# Designing a minibinder against a bacterial ABC transporter related protein

A tryptophan on a loop, one residue before a proline, is the landmark of this site on a bacterial ABC transporter related protein. A 69-residue minibinder lays its helices against that loop, a nearby helix and a strand. All structures and binding effects here are computed, and none is measured.

Target sequence: MQLQQLVLGYQQPLTNPINWRVAAGERWALIGPNGSGKSLLLKTLSGQLSPLGGNLVWSSGVRWVYLAQEHPRPSLWPLSGRDWLGAMGVQPATLPLIEHLVDRRLDQLSGGQWQLLRLASVLGSQAEVILLDEPSNHLDVQVRSQSLALLARLQPHQSLVMAGHDQDFIQASGALEYRMELLQHAS

Starting binder: MSYEEKRKYYFKELSKLADKLIKIAKDATEEEKEVLKKYIKLEISQDFSEKKAEDLIKEFRELIKKRKQ

This is the structural model for those sequences.
């Protein structure tokens, strides 16, 4: 994945043009203050927004998955955690940390258990690039620790780009840091 | 409608049908579960489209109709 003078924004530029390269197997955390464009960059990478300028270039055949910051829990769906993982091709036995959740219905999970299941479903997938928006937000210490353990199971060829402002989580993950820069206004 | 709003709209529409199914029967068949699983995969992947979401919702609705016969 390569960004060539990429300009982010909804209608007006939010950031200076971005030049950035993420190679296979690299793990990156987007850092910066709220409003610095971390989520906007992830939405642009995931095709939810078009860049205002520049180029976003993916290597041929690269597939990605995107974990949004929030997802409505499908509380009315007759699915278990096993069904959810199965939709992404994830076998629970390969992820012992979440194995105790798989036979519960999705509506019976706590918020933290739901987040672990969501993380497990994308981190255990066959995607080459995994995009995570605020994966550690509002997690208690135990769920945070389990989330780090799931991140550690990424395959060597899998790349990660995550947005977050939890510095302890980012440091514990061992990810490289990419600092977002706000657009300087012309006068 | 934004892309995010489109995803929320189709998730909500499918959830209404899932609620209707549970009121008719306590659990889903494997065939019904497969449609829901296909939607989960579609929603978080680069393959999402309104057409694909609509097709899955139509398929799920037809499966529910078979239950009433």
């Amino acid at each position: 994945m390569q960004l060539q003078q990429l300009v982010l924004g909804y209608q007006q530029p939010l950031t200076n043009p971005i030049n950035w390269r993420v190679a296979a197997g690299e793990r990156w955390a987007l850092i910066g203050p709220n409003g610095s464009g971390k989520s906007l960059l992830l939405k642009t990478l995931s095709g939810q927004l078009s860049p205002l300028g520049g180029n976003l270039v993916w290597s041929s055949g690269v597939r990605w998955v995107y974990l949004a910051q929030e997802h409505p829990r499908p509380s009315l769906w007759p699915l278990s955690g096993r069904d959810w993982l199965g939709a992404m091709g994830v076998q629970p036995a390969t992820l012992p940390l979440i194995e105790h959740l798989v036979d519960r219905r999705l509506d019976q999970l706590s918020g933290g258990q739901w987040q672990l299941l969501r993380l497990a479903s994308v981190l255990g997938s066959q995607a080459e690039v995994i995009l995570l928006d605020e994966p550690s937000n509002h997690l208690d210490v135990q769920v945070r620790s389990q989330s780090l353990a799931l991140l550690a199971r990424l395959q060597p060829h899998q790349s990660l780009v995550m947005a977050g402002h939890d510095q302890d989580f980012i440091q514990a993950s061992g990810a490289l840091e990419y600092r977002m820069e706000l657009l300087q206004h012309a006068s | 409608m934004s892309y995010e709003e489109k995803r929320k709209y189709y998730f909500k529409e499918l959830s209404k049908l899932a609620d209707k199914l549970i009121k008719i029967a306590k659990d889903a068949t494997e065939e019904e579960k497969e449609v829901l699983k296909k939607y989960i995969k579609l929603e978080i992947s680069q393959d999402f489209s309104e057409k694909k979401a609509e097709d899955l919702i139509k398929e799920f609705r037809e499966l529910i109709k078979k239950r009433k016969q």

Each round tests one binder substitution against the current lead, initially the starting design.

## The binder's loops

Problem: The binder's Ala28 rests against the target's Pro78. What does A28W do?

Solution: It is predicted to be damaging. Trp28 still meets Pro78 and the binder's Arg7 gains the target's Gln48, but the binder's Leu36 loses Pro78. The bulky ring may crowd its neighbor away.

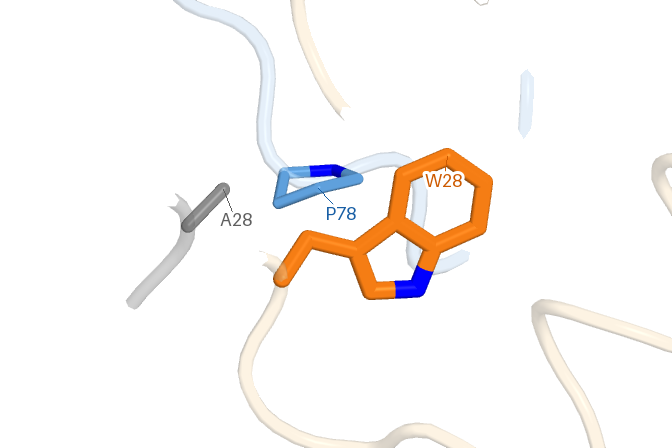
A28W beside Pro78, with the old side chain gray, the new one orange and target residues blue. Dashes in these pictures mark polar contacts in a single prediction; the text goes by what most predictions agree on, which may be fewer bonds.

Problem: The binder's Gln46 lies against the target's Trp64. How does the shorter amide of Q46N fare?

Solution: Predicted binding is improved, and Q46N joins the lead. Asn46 keeps that contact, hydrogen-bonds to the target's Val62 backbone and pairs backbone to backbone with Trp64. A shorter side chain probably fits closer to the strand's edge.

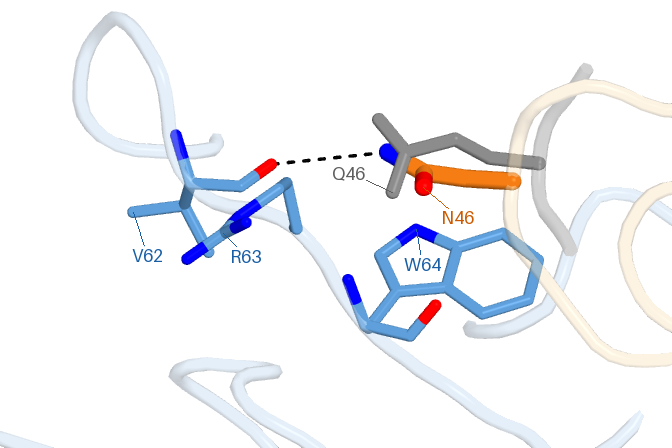
Q46N with the target's Val62, Arg63 and Trp64.

## Helix 1 and the target's Trp77 loop

Problem: The binder's Glu4 forms a salt bridge with the target's Lys43. What follows from E4V?

Solution: It is predicted to be tolerated, with no clear gain, so the lead stays. Val4 touches the target's Gln48 instead, suggesting the bridge is dispensable.

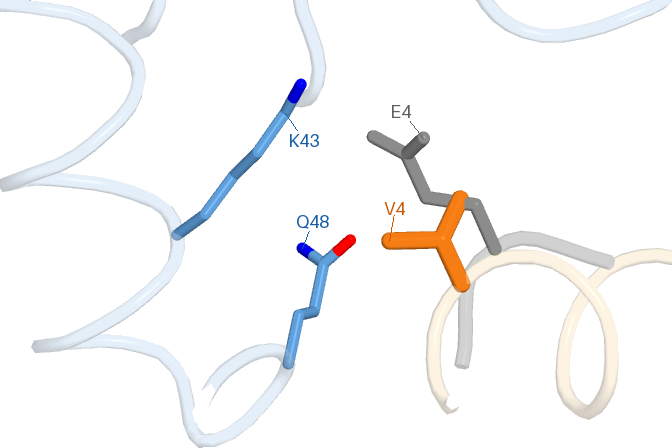
E4V with the target's Lys43 and Gln48.

Problem: The binder's Leu14 contacts the target's Trp77. What happens with L14E?

Solution: The predicted effect is strongly negative. No reliable binding arrangement emerges, perhaps because burying a charge beside the indole ring is costly.

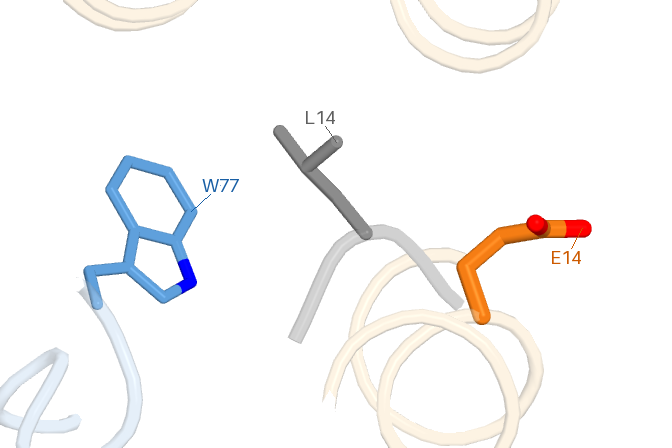
L14E, laid onto the earlier design's pose, with the target's Trp77.

Problem: The binder's Leu36 spans the target's Trp77, Pro78 and Leu79. How does L36K compare?

Solution: It scores far below the current lead. The model cannot place this binder with confidence; lysine's charge likely suits the hydrophobic patch poorly.

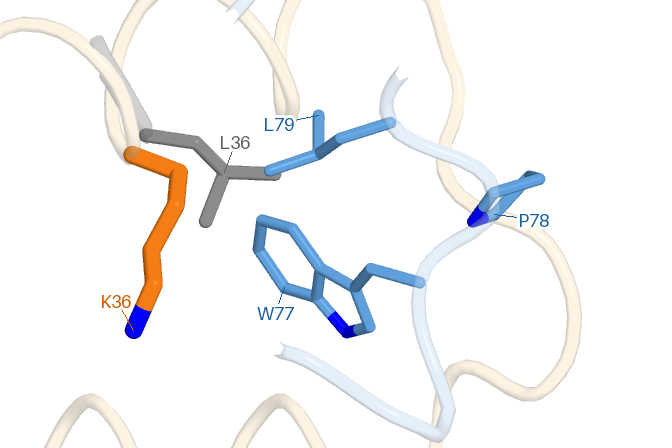
L36K with the target's Trp77, Pro78 and Leu79.

Problem: The binder's Leu21 only grazes the target's Pro78. What is the effect of L21R?

Solution: It is expected to hurt. Arg21 makes no lasting target contact, while the binder's Ile22 gains the target's Leu76. These contacts leave the loss unexplained.

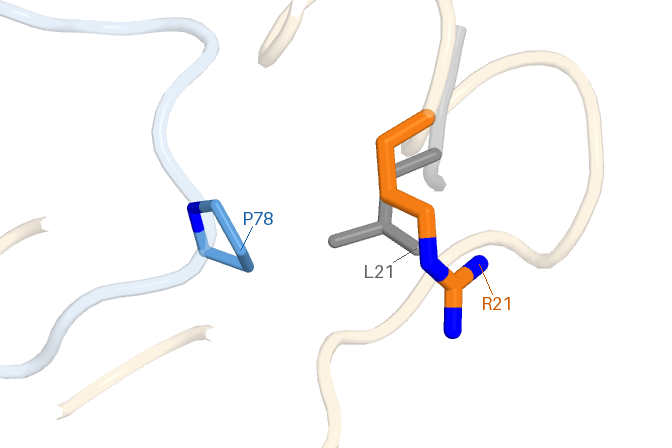
L21R near the target's Pro78.

Problem: In the loop after helix 1, the binder's Asp27 brushes the target's Pro78. What about D27E?

Solution: Predicted binding is essentially unchanged, and Asp27 stays. Glu27 has no consistent partner, as expected at a peripheral position.

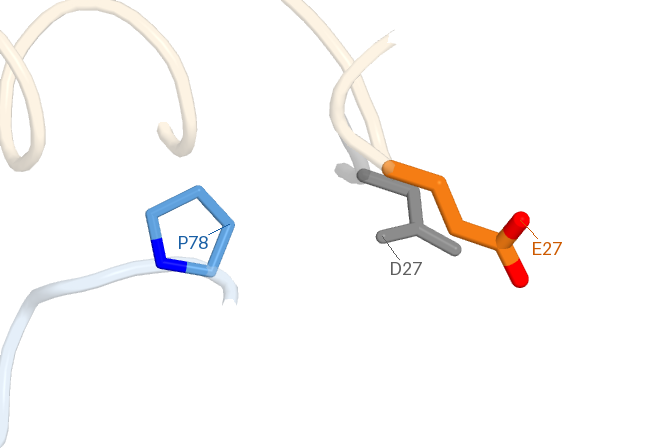
D27E near the target's Pro78.

Problem: The binder's Ala18 sits against the target's Trp77. What does A18Y bring?

Solution: Predicted binding is reduced. Tyr18 hydrogen-bonds to the target's Ser75 backbone, and the binder's Ile22 reaches Trp77. However, the binder's Phe11 loses the target's His71 and Pro72, and its Glu4 trades the target's Lys43 for Gly47. The large ring seems to shift the whole helix.

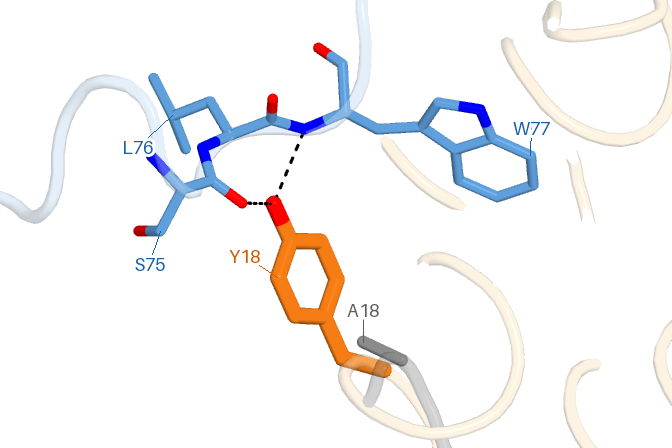
A18Y, with the old binder laid onto the new pose, beside the target's Ser75, Leu76 and Trp77.

## Along helix 2

Problem: The binder's Glu43 touches and hydrogen-bonds to the target's His71. How does E43Y perform?

Solution: It is predicted to be severely damaging. Tyr43 lies against the target's His71 and Pro72 without the hydrogen bond. The binder's Ile22 gains Trp77, but its Phe11 loses the target's His71, Pro72 and Pro74. The rigid ring may wedge this region apart.

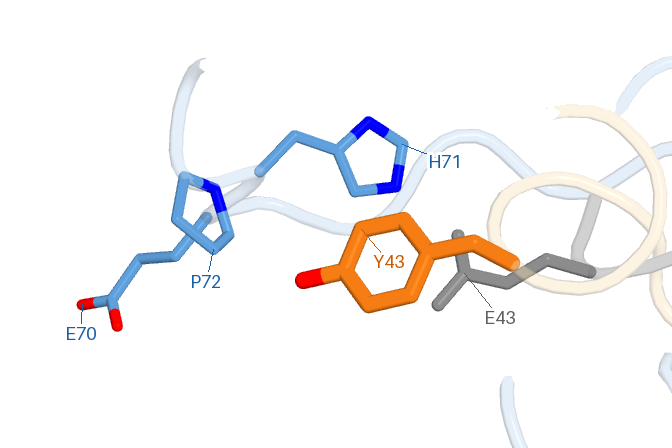
E43Y with the target's Glu70, His71 and Pro72.

Problem: What if that same His71 partner, the binder's Glu43, undergoes E43R?

Solution: This is predicted to be advantageous, and the lead now carries Q46N+E43R. Arg43 scarcely reaches His71, Phe11 again loses His71 and Pro72, and Glu4 loses its salt bridge. Meanwhile the binder's Tyr3 and Glu4 settle on the target's Gly47, with Glu4 also meeting Leu49. Flexible arginine may let helix 1 seat better, so the losses shared with tyrosine cannot alone explain that round's result.

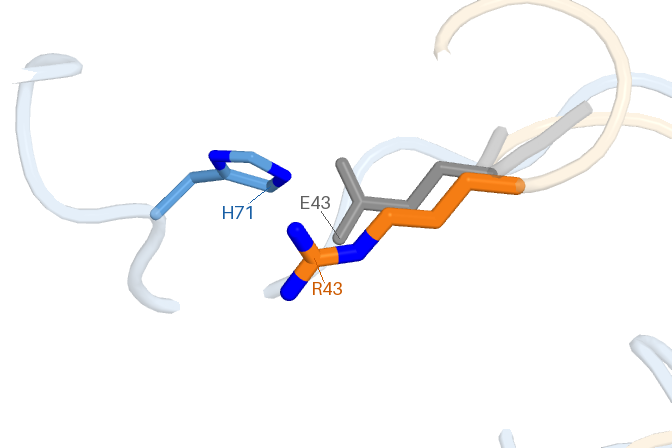
E43R beside the target's His71.

Problem: The binder's Leu36 covers the target's Trp77, Pro78 and Leu79. What does L36M do there?

Solution: The predicted effect is negative, though milder than with lysine. Met36 keeps Pro78 and Leu79 but misses Trp77. Branched leucine may fill this patch better than either unbranched chain.

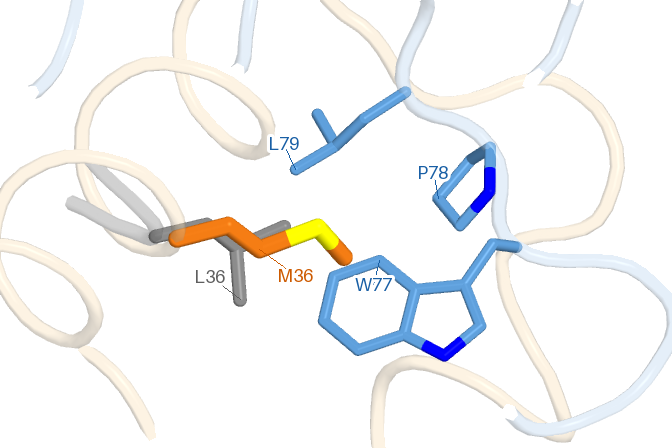
L36M with the target's Trp77, Pro78 and Leu79.

Problem: The binder's Ile44 touches the target's Met88 and shares a backbone hydrogen bond with its Tyr66. How does I44H fare?

Solution: It scores above the current lead and is carried forward. His44 keeps both interactions and adds the target's Trp84, where a small flat ring plausibly fits well. The binder's Ser2 and Arg7 gain hydrogen bonds to the target's Ser50 and Gly47 backbone, respectively. The binder's Ile40 reaches Met88, although its Leu36 leaves Trp77.

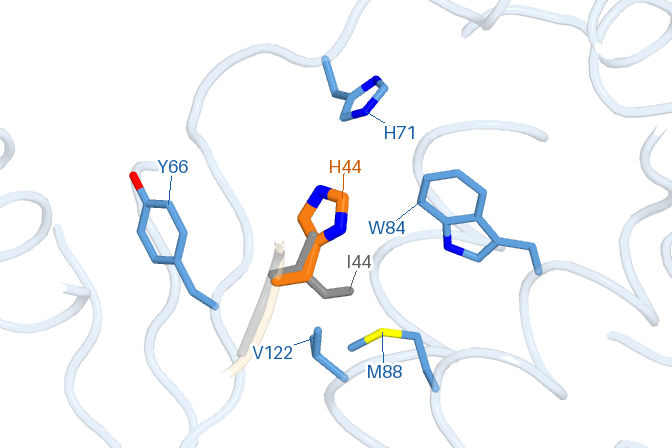
I44H with the target's Tyr66, His71, Trp84, Met88 and Val122.

Problem: The binder's Lys37 lies across the target's Asp83 and Ala87, forming a salt bridge with Asp83. What comes of K37W?

Solution: It is expected to hurt badly. No trustworthy complex is predicted, possibly because tryptophan both removes the charge pairing and adds bulk.

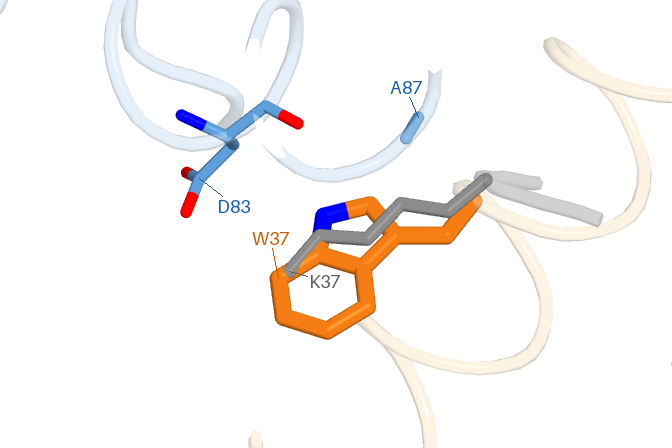
K37W with the target's Asp83 and Ala87.

Problem: The binder's His44 contacts the target's Trp84 and Met88 and bonds to its Tyr66 backbone. What does H44W change?

Solution: Predicted binding is reduced. Trp44 retains these interactions and also presses on the target's Tyr66, Ala68 and His71, but the binder's Ser45 loses the target's Val65. Despite touching more, the larger ring may push the neighboring loop off the strand.

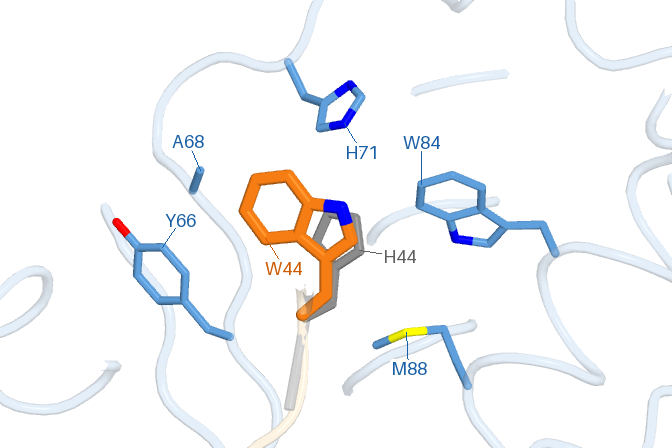
H44W with the target's Tyr66, Ala68, His71, Trp84 and Met88.

## The target's Gly47 loop and Trp64 strand

Problem: The binder's Arg7 lies on the target's Gly47 and hydrogen-bonds to its backbone. What is the result of R7Q?

Solution: The predicted effect is sharply negative. Gln7 hardly reaches Gly47, and the binder's Ser2, Glu4 and Ser45 lose the target's Ser50, Gly47 and Val65, respectively. Arginine's length and hydrogen-bond donors probably anchor this end of helix 1.

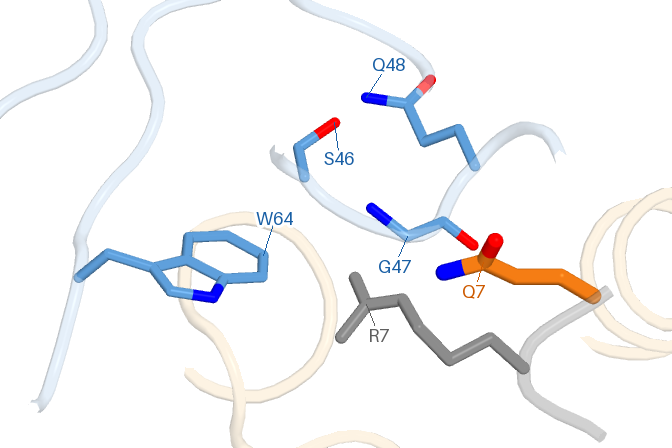
R7Q with the target's Ser46, Gly47, Gln48 and Trp64.

Problem: The binder's Asn46 touches the target's Arg63 and Trp64 and hydrogen-bonds to the Val62 and Trp64 backbones. How does the reversion N46Q compare?

Solution: It scores far below the current lead. Gln46 still touches Arg63 and Trp64 and bonds to the latter's backbone, but the Val62 bond and the backbone pairing disappear. The binder's Ser2 and Arg7 also lose their hydrogen bonds. The binder's His44 gains His71 and its Leu36 regains Trp77, apparently without compensating. As before, the shorter amide seems to suit this strand.

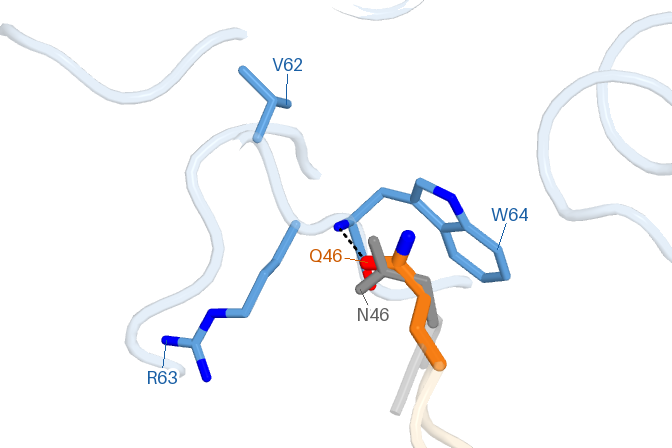
N46Q with the target's Val62, Arg63 and Trp64.

## What the target wants

The best design is Q46N+E43R+I44H, which scores far above the start and has a confidently predicted interface.

Final binder: MSYEEKRKYYFKELSKLADKLIKIAKDATEEEKEVLKKYIKLRHSNDFSEKKAEDLIKEFRELIKKRKQ

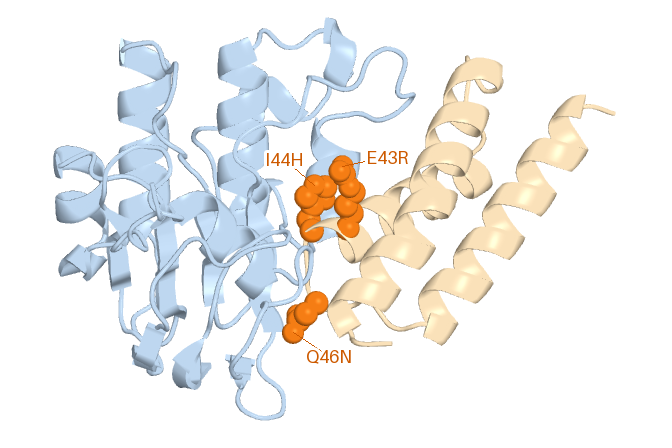
The whole final complex, with the target pale blue, the binder pale orange and side chains that differ from the start as orange spheres.

Along the target's strand, the predictions favor a short amide, the binder's Asn46, bonding to the Val62 and Trp64 backbones. At binder position 44 they favor a modest ring, histidine, against the target's Trp84 and Met88, with its backbone paired to Tyr66. Arginine is preferred at binder position 43, despite little direct contact.

Around the target's Trp77, Pro78 and Leu79, they favor leucines at binder positions 14, 21 and 36 and small alanines at 18 and 28. The binder's Tyr39 and Ile40 also contact Trp77, but are untested. Long basic side chains are favored at binder position 7, reaching the target's Gly47 backbone, and 37, pairing with its Asp83. Positions 4 and 27 tolerate the substitutions tried.

The predictions argue against charges at binder positions 14, 21 and 36, and against bulky aromatics at 18, 28, 37, 43 and 44, even where those add contacts.